# Minibinder designs against the toxin RelE

The target was the bacterial addiction module toxin RelE.

Target sequence: MKSRQLAELFAQLADGESLGMPISRPMPVVEHGVHELRVKDRTGQYRIFYFTKKADAILIFHFFKKKTQETPKQEIETAKNRLKEML

Starting binder: MKTALVSVYRKKPSGKLKLIDVNIVEYDPDKNEVSFSYRDSKGREVGKTVPVRDSLRQIEDDIYVDILVPD

Modelled complex:
């Protein structure tokens, strides 16, 4: 597990830096300002959805294991619901 | 063992939450608890064990935690 590496990536975002492909990509299908972070370890490939409008307003709201190349519609709907609950 | 994402936020004087730490951890699903650490405002590492829940919750006066489990 690479928790220190993950913390460093979010520290970069908090400093106003952007993360680019292939590590992070926009996910406007969920909501404007939502991005997907790709994380991989020996147990599998994971996706983290985060929302940001400002450098110091990063909200992590969805975490799932990747099973296919495309994000299933169920994960998109779950993400929309979770973001709504946290806002 | 199951995997969880632990996000730690500090509440700013404005009332807004700032993400200060994020960890991917493994936990025993039979105990349904997650152990993690974060750095406090004085730079000290603080360890906590909390129940796995699916909502943001306060664990100190200015510290909030959220735990996400992949399905």
């Amino acid at each position: 597990m690479k928790s220190r590496q993950l913390a460093e990536l979010f520290a970069q975002l908090a400093d106003g830096e952007s993360l680019g492909m292939p590590i992070s990509r926009p996910m406007p299908v969920v909501e404007h300002g939502v991005h997907e972070l790709r994380v991989k370890d020996r147990t599998g490939q994971y996706r983290i959805f985060y929302f940001t409008k400002k450098a110091d307003a990063i909200l992590i709201f969805h975490f799932f294991k990747k099973k296919t190349q495309e994000t299933p519609k169920q994960e998109i709907e779950t993400a929309k619901n979770r973001l709504k609950e946290m806002l | 063992m199951k995997t969880a994402l632990v996000s730690v936020y500090r509440k700013k004087p404005s009332g807004k939450l700032k993400l200060i730490d994020v960890n991917i951890v493994e936990y025993d699903p039979d105990k349904n608890e997650v152990s993690f650490s974060y750095r406090d405002s004085k730079g000290r590492e603080v360890g906590k064990t909390v129940p796995v829940r699916d909502s943001l919750r306060q664990i100190e006066d200015d510290i909030y935690v959220d735990i996400l489990v992949p399905d």

All structures and binding outcomes here were computed, and none was measured in an experiment.

## V34A

Binder V34, in strand 3, had no steady contact with the target. Shortening it left predicted affinity about the same, and the starting design remained the current lead. Alanine made no contact either, and a new salt bridge from binder E45 to target R4 brought no evident benefit.

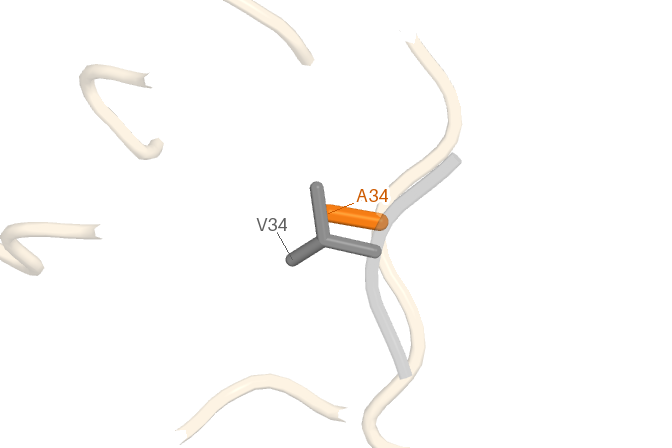
V34A, with the old side chain gray and the new one orange; target residues, blue in these close-ups, are too distant to appear. Throughout, dashed lines are the polar contacts of just the one model drawn; the discussion ignores those that don't recur across predictions.

## N23S and D66N

Binder N23 rested on target S3, while D66, in strand 6, grazed target I60 and M86. The pair was computed to be favorable and became the current lead. Binder S23 kept only faint contact, but N66 hydrogen-bonded to the target I60 backbone and packed on M86. Binder S7, V22 and L56 gained target I60, A7 and M86, respectively. A neutral amide, able to donate a hydrogen bond, may have suited this site better than a carboxylate, though neither replacement was tested alone.

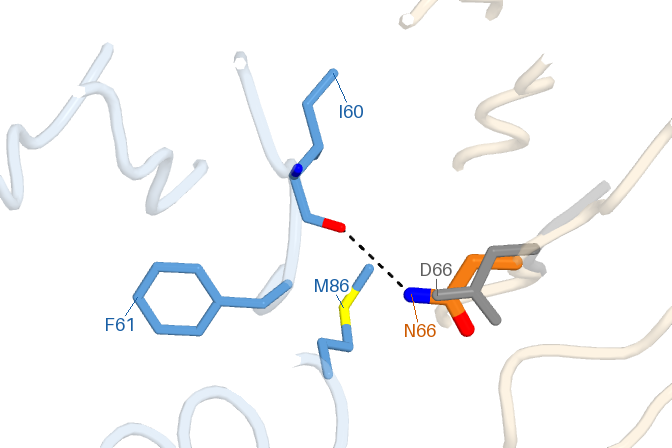
D66N beside target I60, F61 and M86.

## L17V and V22S

In binder strand 2, L17 brushed target A57, and V22 sat against target L6, A7, F10 and I60. Predicted affinity fell, so the design was dropped. Binder V17 lost contact and S22 retained only target F10. Small, polar serine probably covered that hydrophobic patch poorly.

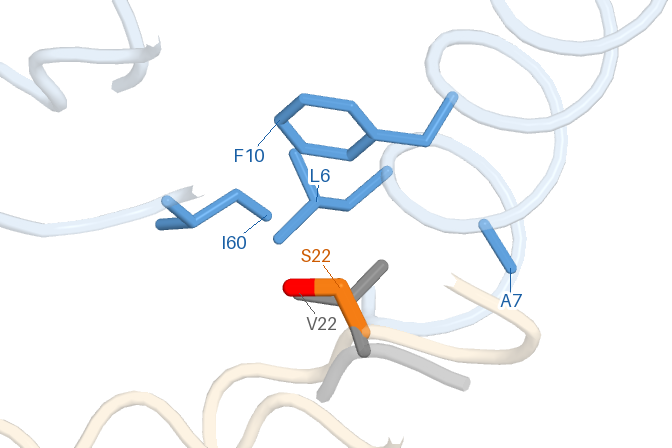
V22S with target L6, A7, F10 and I60.

## A4F, I24D and N66L

Binder A4 lay at the edge of target F63. Binder I24 packed on target L6 and F63 and made a backbone hydrogen bond to S3, while binder N66 engaged target I60 and M86. The design was far inferior by the score and was discarded. No reliable binding pose emerged. Placing aspartate among nonpolar side chains was a plausible cause, but the other replacements could also have contributed.

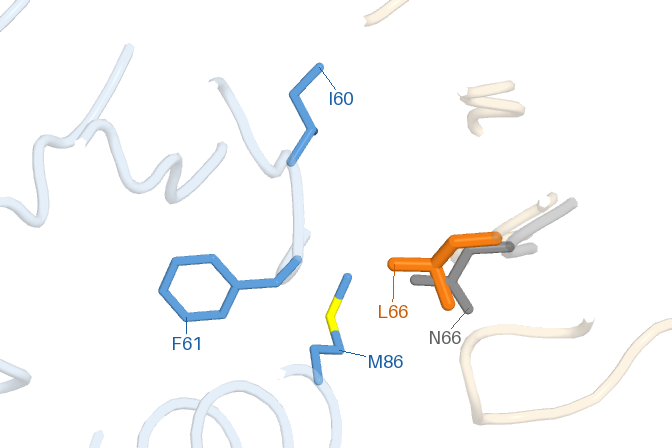
N66L near target I60, F61 and M86.

## I24L

This design changed only binder I24, the partner of target S3, L6 and F63. Predicted affinity hardly moved, and the current lead stood. Leucine preserved those contacts, suggesting that the site did not depend on isoleucine's branching.

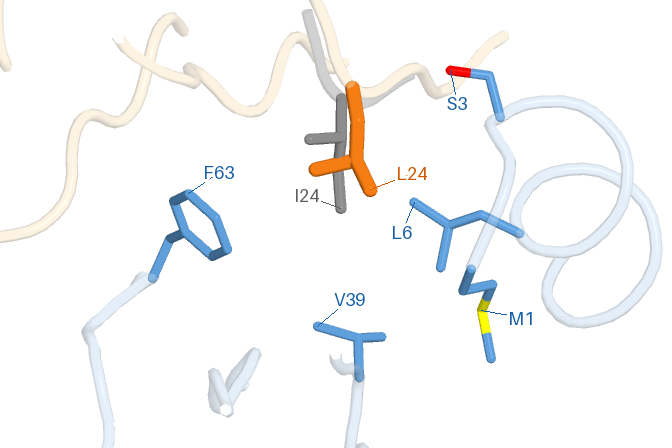
I24L among target M1, S3, L6, V39 and F63.

## S55G

Binder S55 sat in a loop without a lasting target contact. With glycine there, the binder was predicted to bind better, and this became the current lead. G55 made no contact itself. Binder L68 gained target R82, while binder D54 and D71 approached the like-charged target E85 and E75. Glycine may have eased the loop's backbone geometry, but the contacts offered no clear explanation.

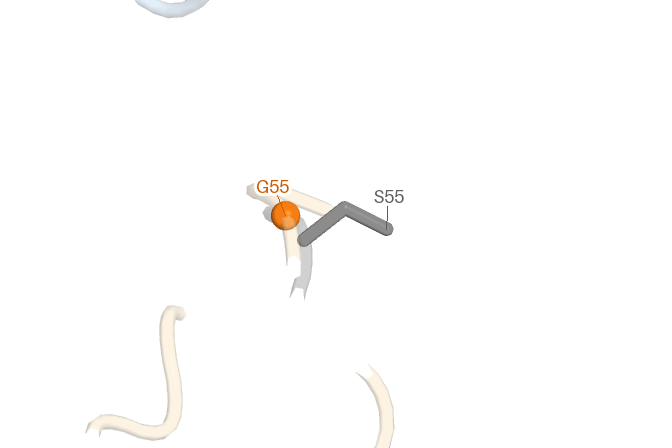
S55G, with no target residue near enough to draw.

## T3S, V22I and D71S

Binder T3 touched target F63, V22 covered target L6, A7, F10 and I60, and D71 lay near target E75. The combination was computed to be unfavorable and was not kept. Binder I22 held the same partners and S71 hydrogen-bonded to target E75, while binder S3 only skimmed target D41 and F63. Losing threonine's methyl group or crowding position 22 may have outweighed the relief of charge repulsion.

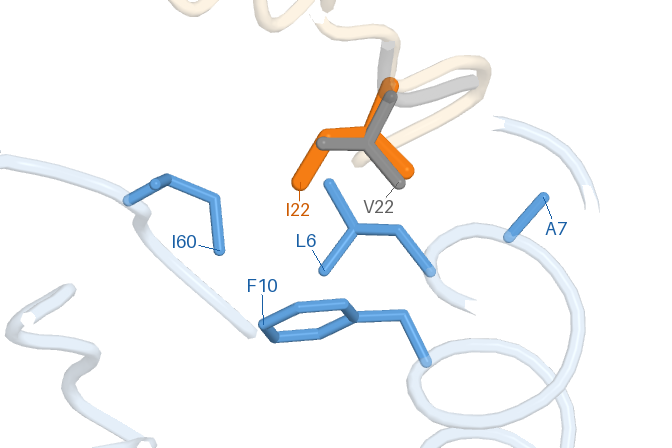
V22I against target L6, A7, F10 and I60.

## Y9M, E26I and D54A

Binder Y9, in strand 1, packed on target L59 and M86 and hydrogen-bonded to the I60 backbone. Binder E26 had no steady partner, and D54 formed a salt bridge with target R82 while lying near E85. Predicted affinity fell sharply, and the design was set aside. None of the new residues held a target contact, and packing by binder S7, V22 and L56 also diminished. Losing the tyrosine's ring and hydroxyl probably mattered, although the salt bridge vanished too.

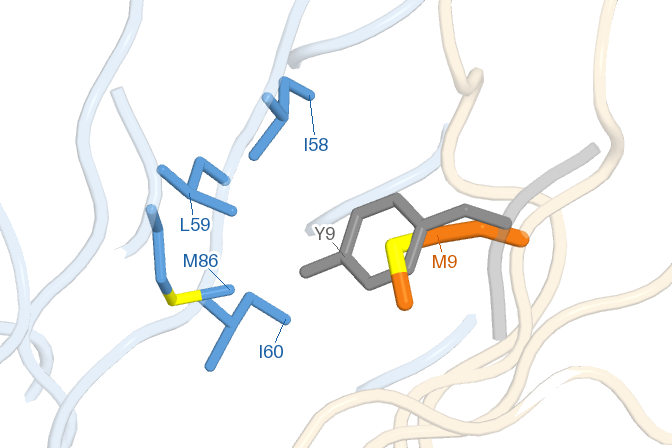
Y9M beside target I58, L59, I60 and M86.

## T3P and L56P

Binder T3 leaned on target F63, and loop residue L56 on target M86. The design was about level by the score, leaving the current lead in place. Binder P3 added target Y46, and P56 added target E85. The prolines appeared to be accommodated, but their broader contact gave no net gain.

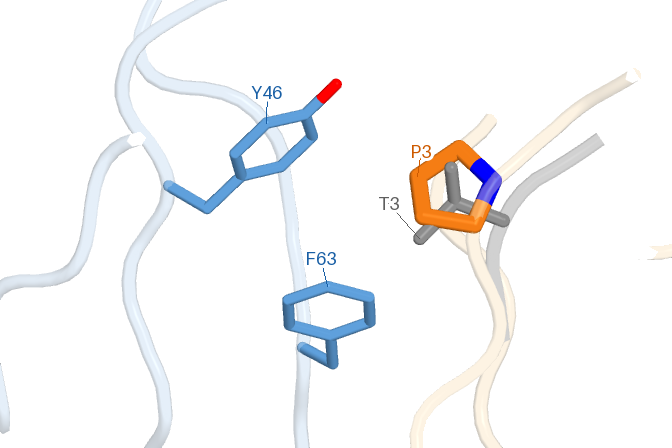
T3P with target Y46 and F63.

## S23E and I24M

Binder S23 made slight contact with target S3, and I24 engaged target S3, L6 and F63. Predicted affinity was essentially unchanged, so neither replacement was adopted. Binder E23 remained peripheral, while M24 kept the old contacts and reached target V39, D41 and Y46. Position 24 again seemed tolerant of a different nonpolar side chain.

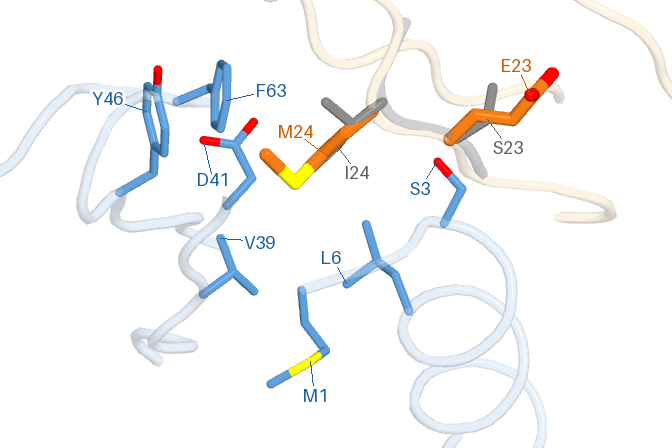
I24M and S23E with target M1, S3, L6, V39, D41, Y46 and F63.

## L5R, L19T and I24R

Binder L5 packed on target I48 and F63, L19 on target F10, I58 and I60, and I24 on target L6 and F63. This design was predicted to bind far worse and was abandoned. It had no dependable pose, probably because charged or polar groups had replaced hydrophobic ones across the interface.

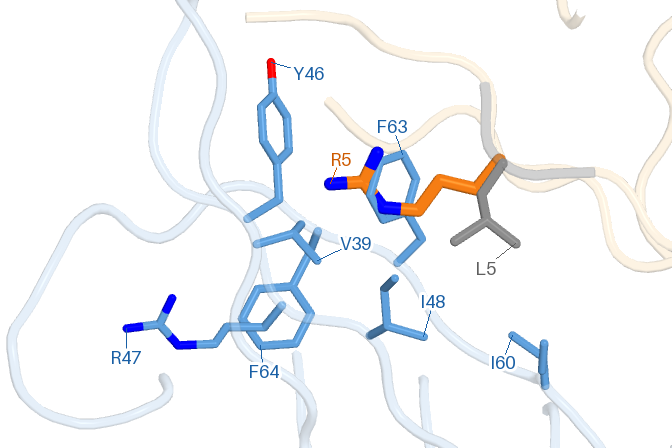
L5R overlaid on the earlier design's pose, near target V39, Y46, I48, I60 and F63.

## L68I

Binder L68, in strand 6, spanned target I60, F61, H62, F63 and R82. Isoleucine was computed to be roughly neutral and was not carried forward. It lost target I60 and R82, while binder L5 picked up I60, perhaps in compensation.

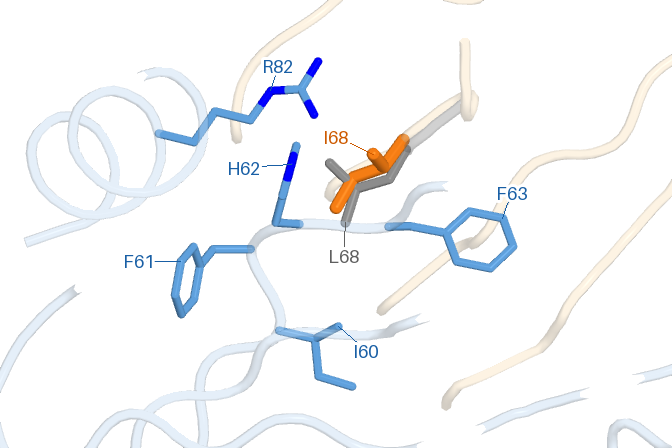
L68I against target I60, F61, H62, F63 and R82.

## T3P, Y64W and L68F

Binder T3 contacted target F63, Y64 had no stable partner, and L68 lay across target I60 through F63 and R82. The design was superior by the score and became the current lead. Binder P3 added target Y46, W64 made no steady contact, and F68 retained leucine's partners. Binder L17 gained target L59, although N66 lost its hydrogen bond and packing. Since T3P had brought no gain alongside L56P, a better fit of phenylalanine to this aromatic surface was plausible, but no design isolated it.

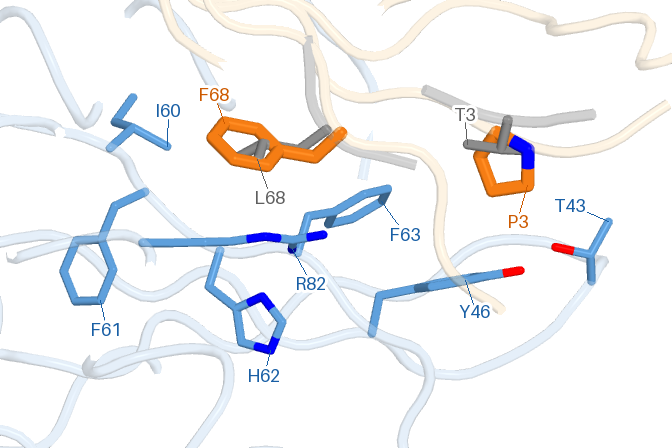
L68F and T3P with target Y46, I60, F61, H62, F63 and R82.

## S7L, S14N and R53D

Binder S7 packed on target I60, whereas loop residues S14 and R53 had no steady target contacts. Predicted affinity was much lower, and the current lead was retained. Binder L7 still touched target I60, and N14 and D53 stayed unengaged, but binder Y9 lost its packing and hydrogen bond. The bulkier leucine may have displaced this nearby tyrosine.

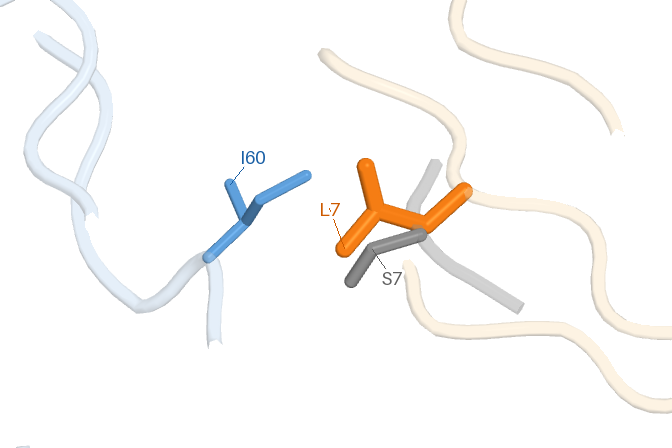
S7L next to target I60.

## P70F

Binder P70, in the terminal loop, nestled against target Y46, F63 and F64. This lone replacement was computed to be strongly unfavorable and was rejected. Binder F70 lost target F64, P3 lost target Y46 and F63, and L5 lost target I48. The large ring probably pushed strand 1 away from a surface that compact proline had shared with it.

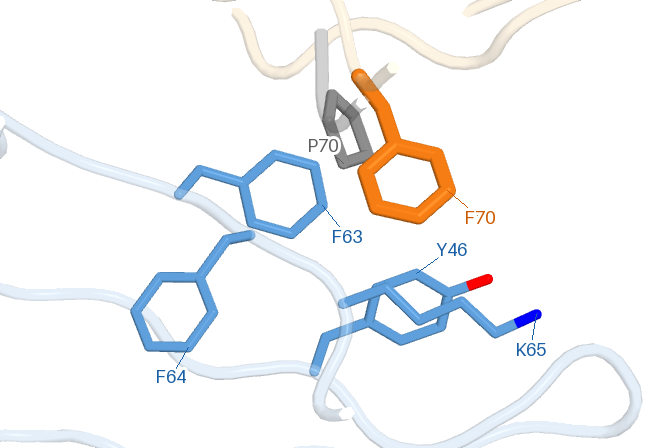
P70F among target Y46, F63, F64 and K65.

## L17I, L19I and F68Y

Binder L17 touched target L59, L19 covered target F10, I58 and I60, and F68 spanned target I60 through F63 and R82. The design was predicted to bind worse and went no further. Binder I17 kept its partner, but I19 lost target F10. Binder Y68 hydrogen-bonded to the target F61 backbone while giving up I60, H62 and F63. The new bond apparently did not repay the lost packing.

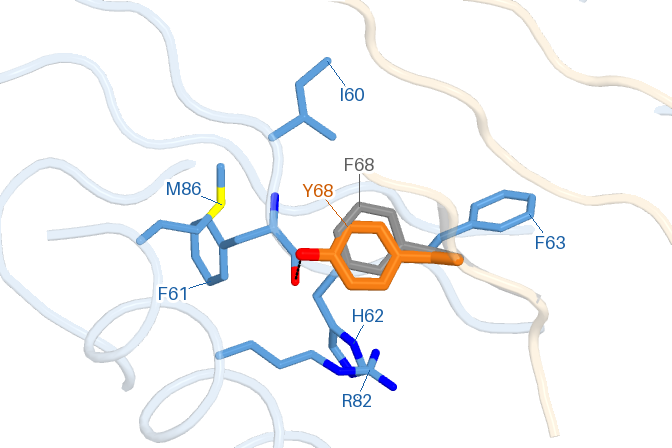
F68Y with target I60, F61, H62, F63, R82 and M86.

## S7M and F68Y

Binder S7 and F68 both touched target I60, with F68 extending to target F61 through F63 and R82. Predicted affinity fell steeply, and both replacements were discarded. Binder M7 kept target I60, and Y68 again bonded to the target F61 backbone, this time retaining most of its packing. Binder Y9 lost its contacts, as it had in the S7L design, strengthening the inference that bulk at position 7 dislodged it.

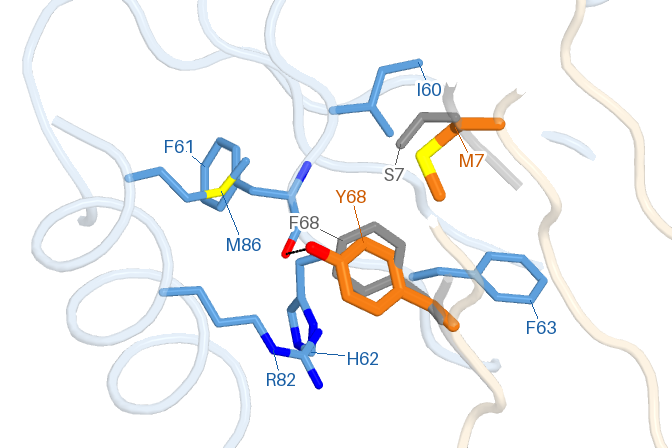
F68Y and S7M around target I60, F61, H62, F63, R82 and M86.

## L19R, V22S and E26I

Binder L19 and V22 together covered target L6, F10, I58 and I60, while E26 grazed target R42. By the score the design was far inferior, and the current lead held. Binder R19 kept leucine's partners, S22 again retained only target F10, and I26 had no contact. A charge on the hydrophobic patch probably compounded the thinner packing.

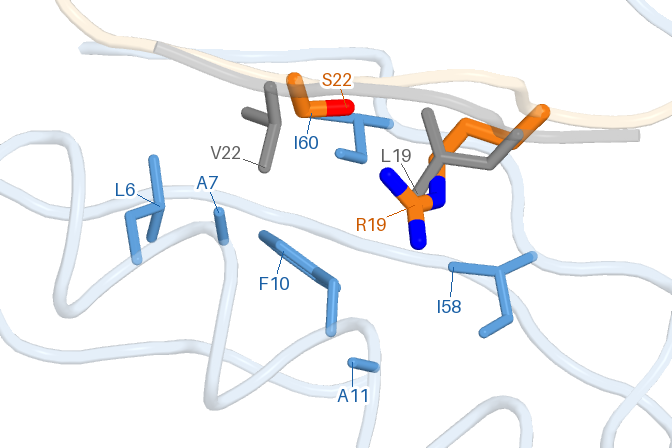
L19R and V22S with target L6, A7, F10, A11, I58 and I60.

## P3F, N66F and F68W

Binder P3 rested on target Y46 and F63, N66 lightly touched target I60 and M86, and F68 covered target I60 through F63 and R82. The combination was computed to be highly unfavorable and was not kept. No credible pose was found. Enlarging all these side chains may have overfilled the interface.

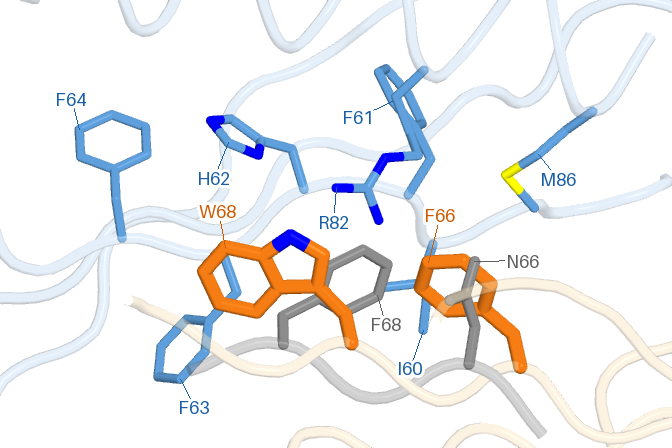
F68W and N66F near target I60 through F64, R82 and M86.

## The final design and the target's preferences

The best design came from the T3P, Y64W and L68F step and also carried N23S, S55G and D66N. It was predicted to bind far better than the start, with a confidently modelled interface.

Final binder: MKPALVSVYRKKPSGKLKLIDVSIVEYDPDKNEVSFSYRDSKGREVGKTVPVRDGLRQIEDDIWVNIFVPD

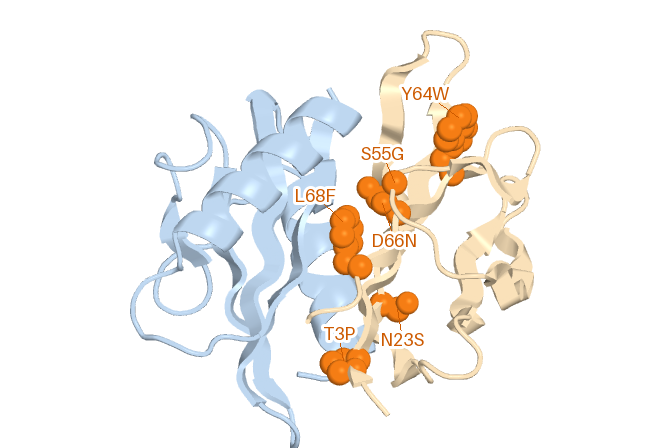
The final complex, with the target pale blue, the binder pale orange and side chains changed from the start as orange spheres.

The predictions favored nonpolar coverage of target L6, F10, I48, I58 and I60 by binder L5, L19, V22 and I24, with leucine or methionine also acceptable at position 24. Against the target's aromatic Y46, F61, F63 and F64, they favored compact proline at binder position 70 and, less certainly, proline at 3 and phenylalanine at 68. They also favored binder Y9, which packed on target L59 and M86 and bonded to the I60 backbone, together with a small residue at binder position 7 and glycine at 55.

The predictions argued against phenylalanine at binder position 70. From combined replacements, they also cautioned against bulk at 7, tyrosine at 68, and charged or polar side chains at 5, 19, 22 and 24. An added hydrogen bond was not enough to raise predicted affinity when hydrophobic packing was lost with it.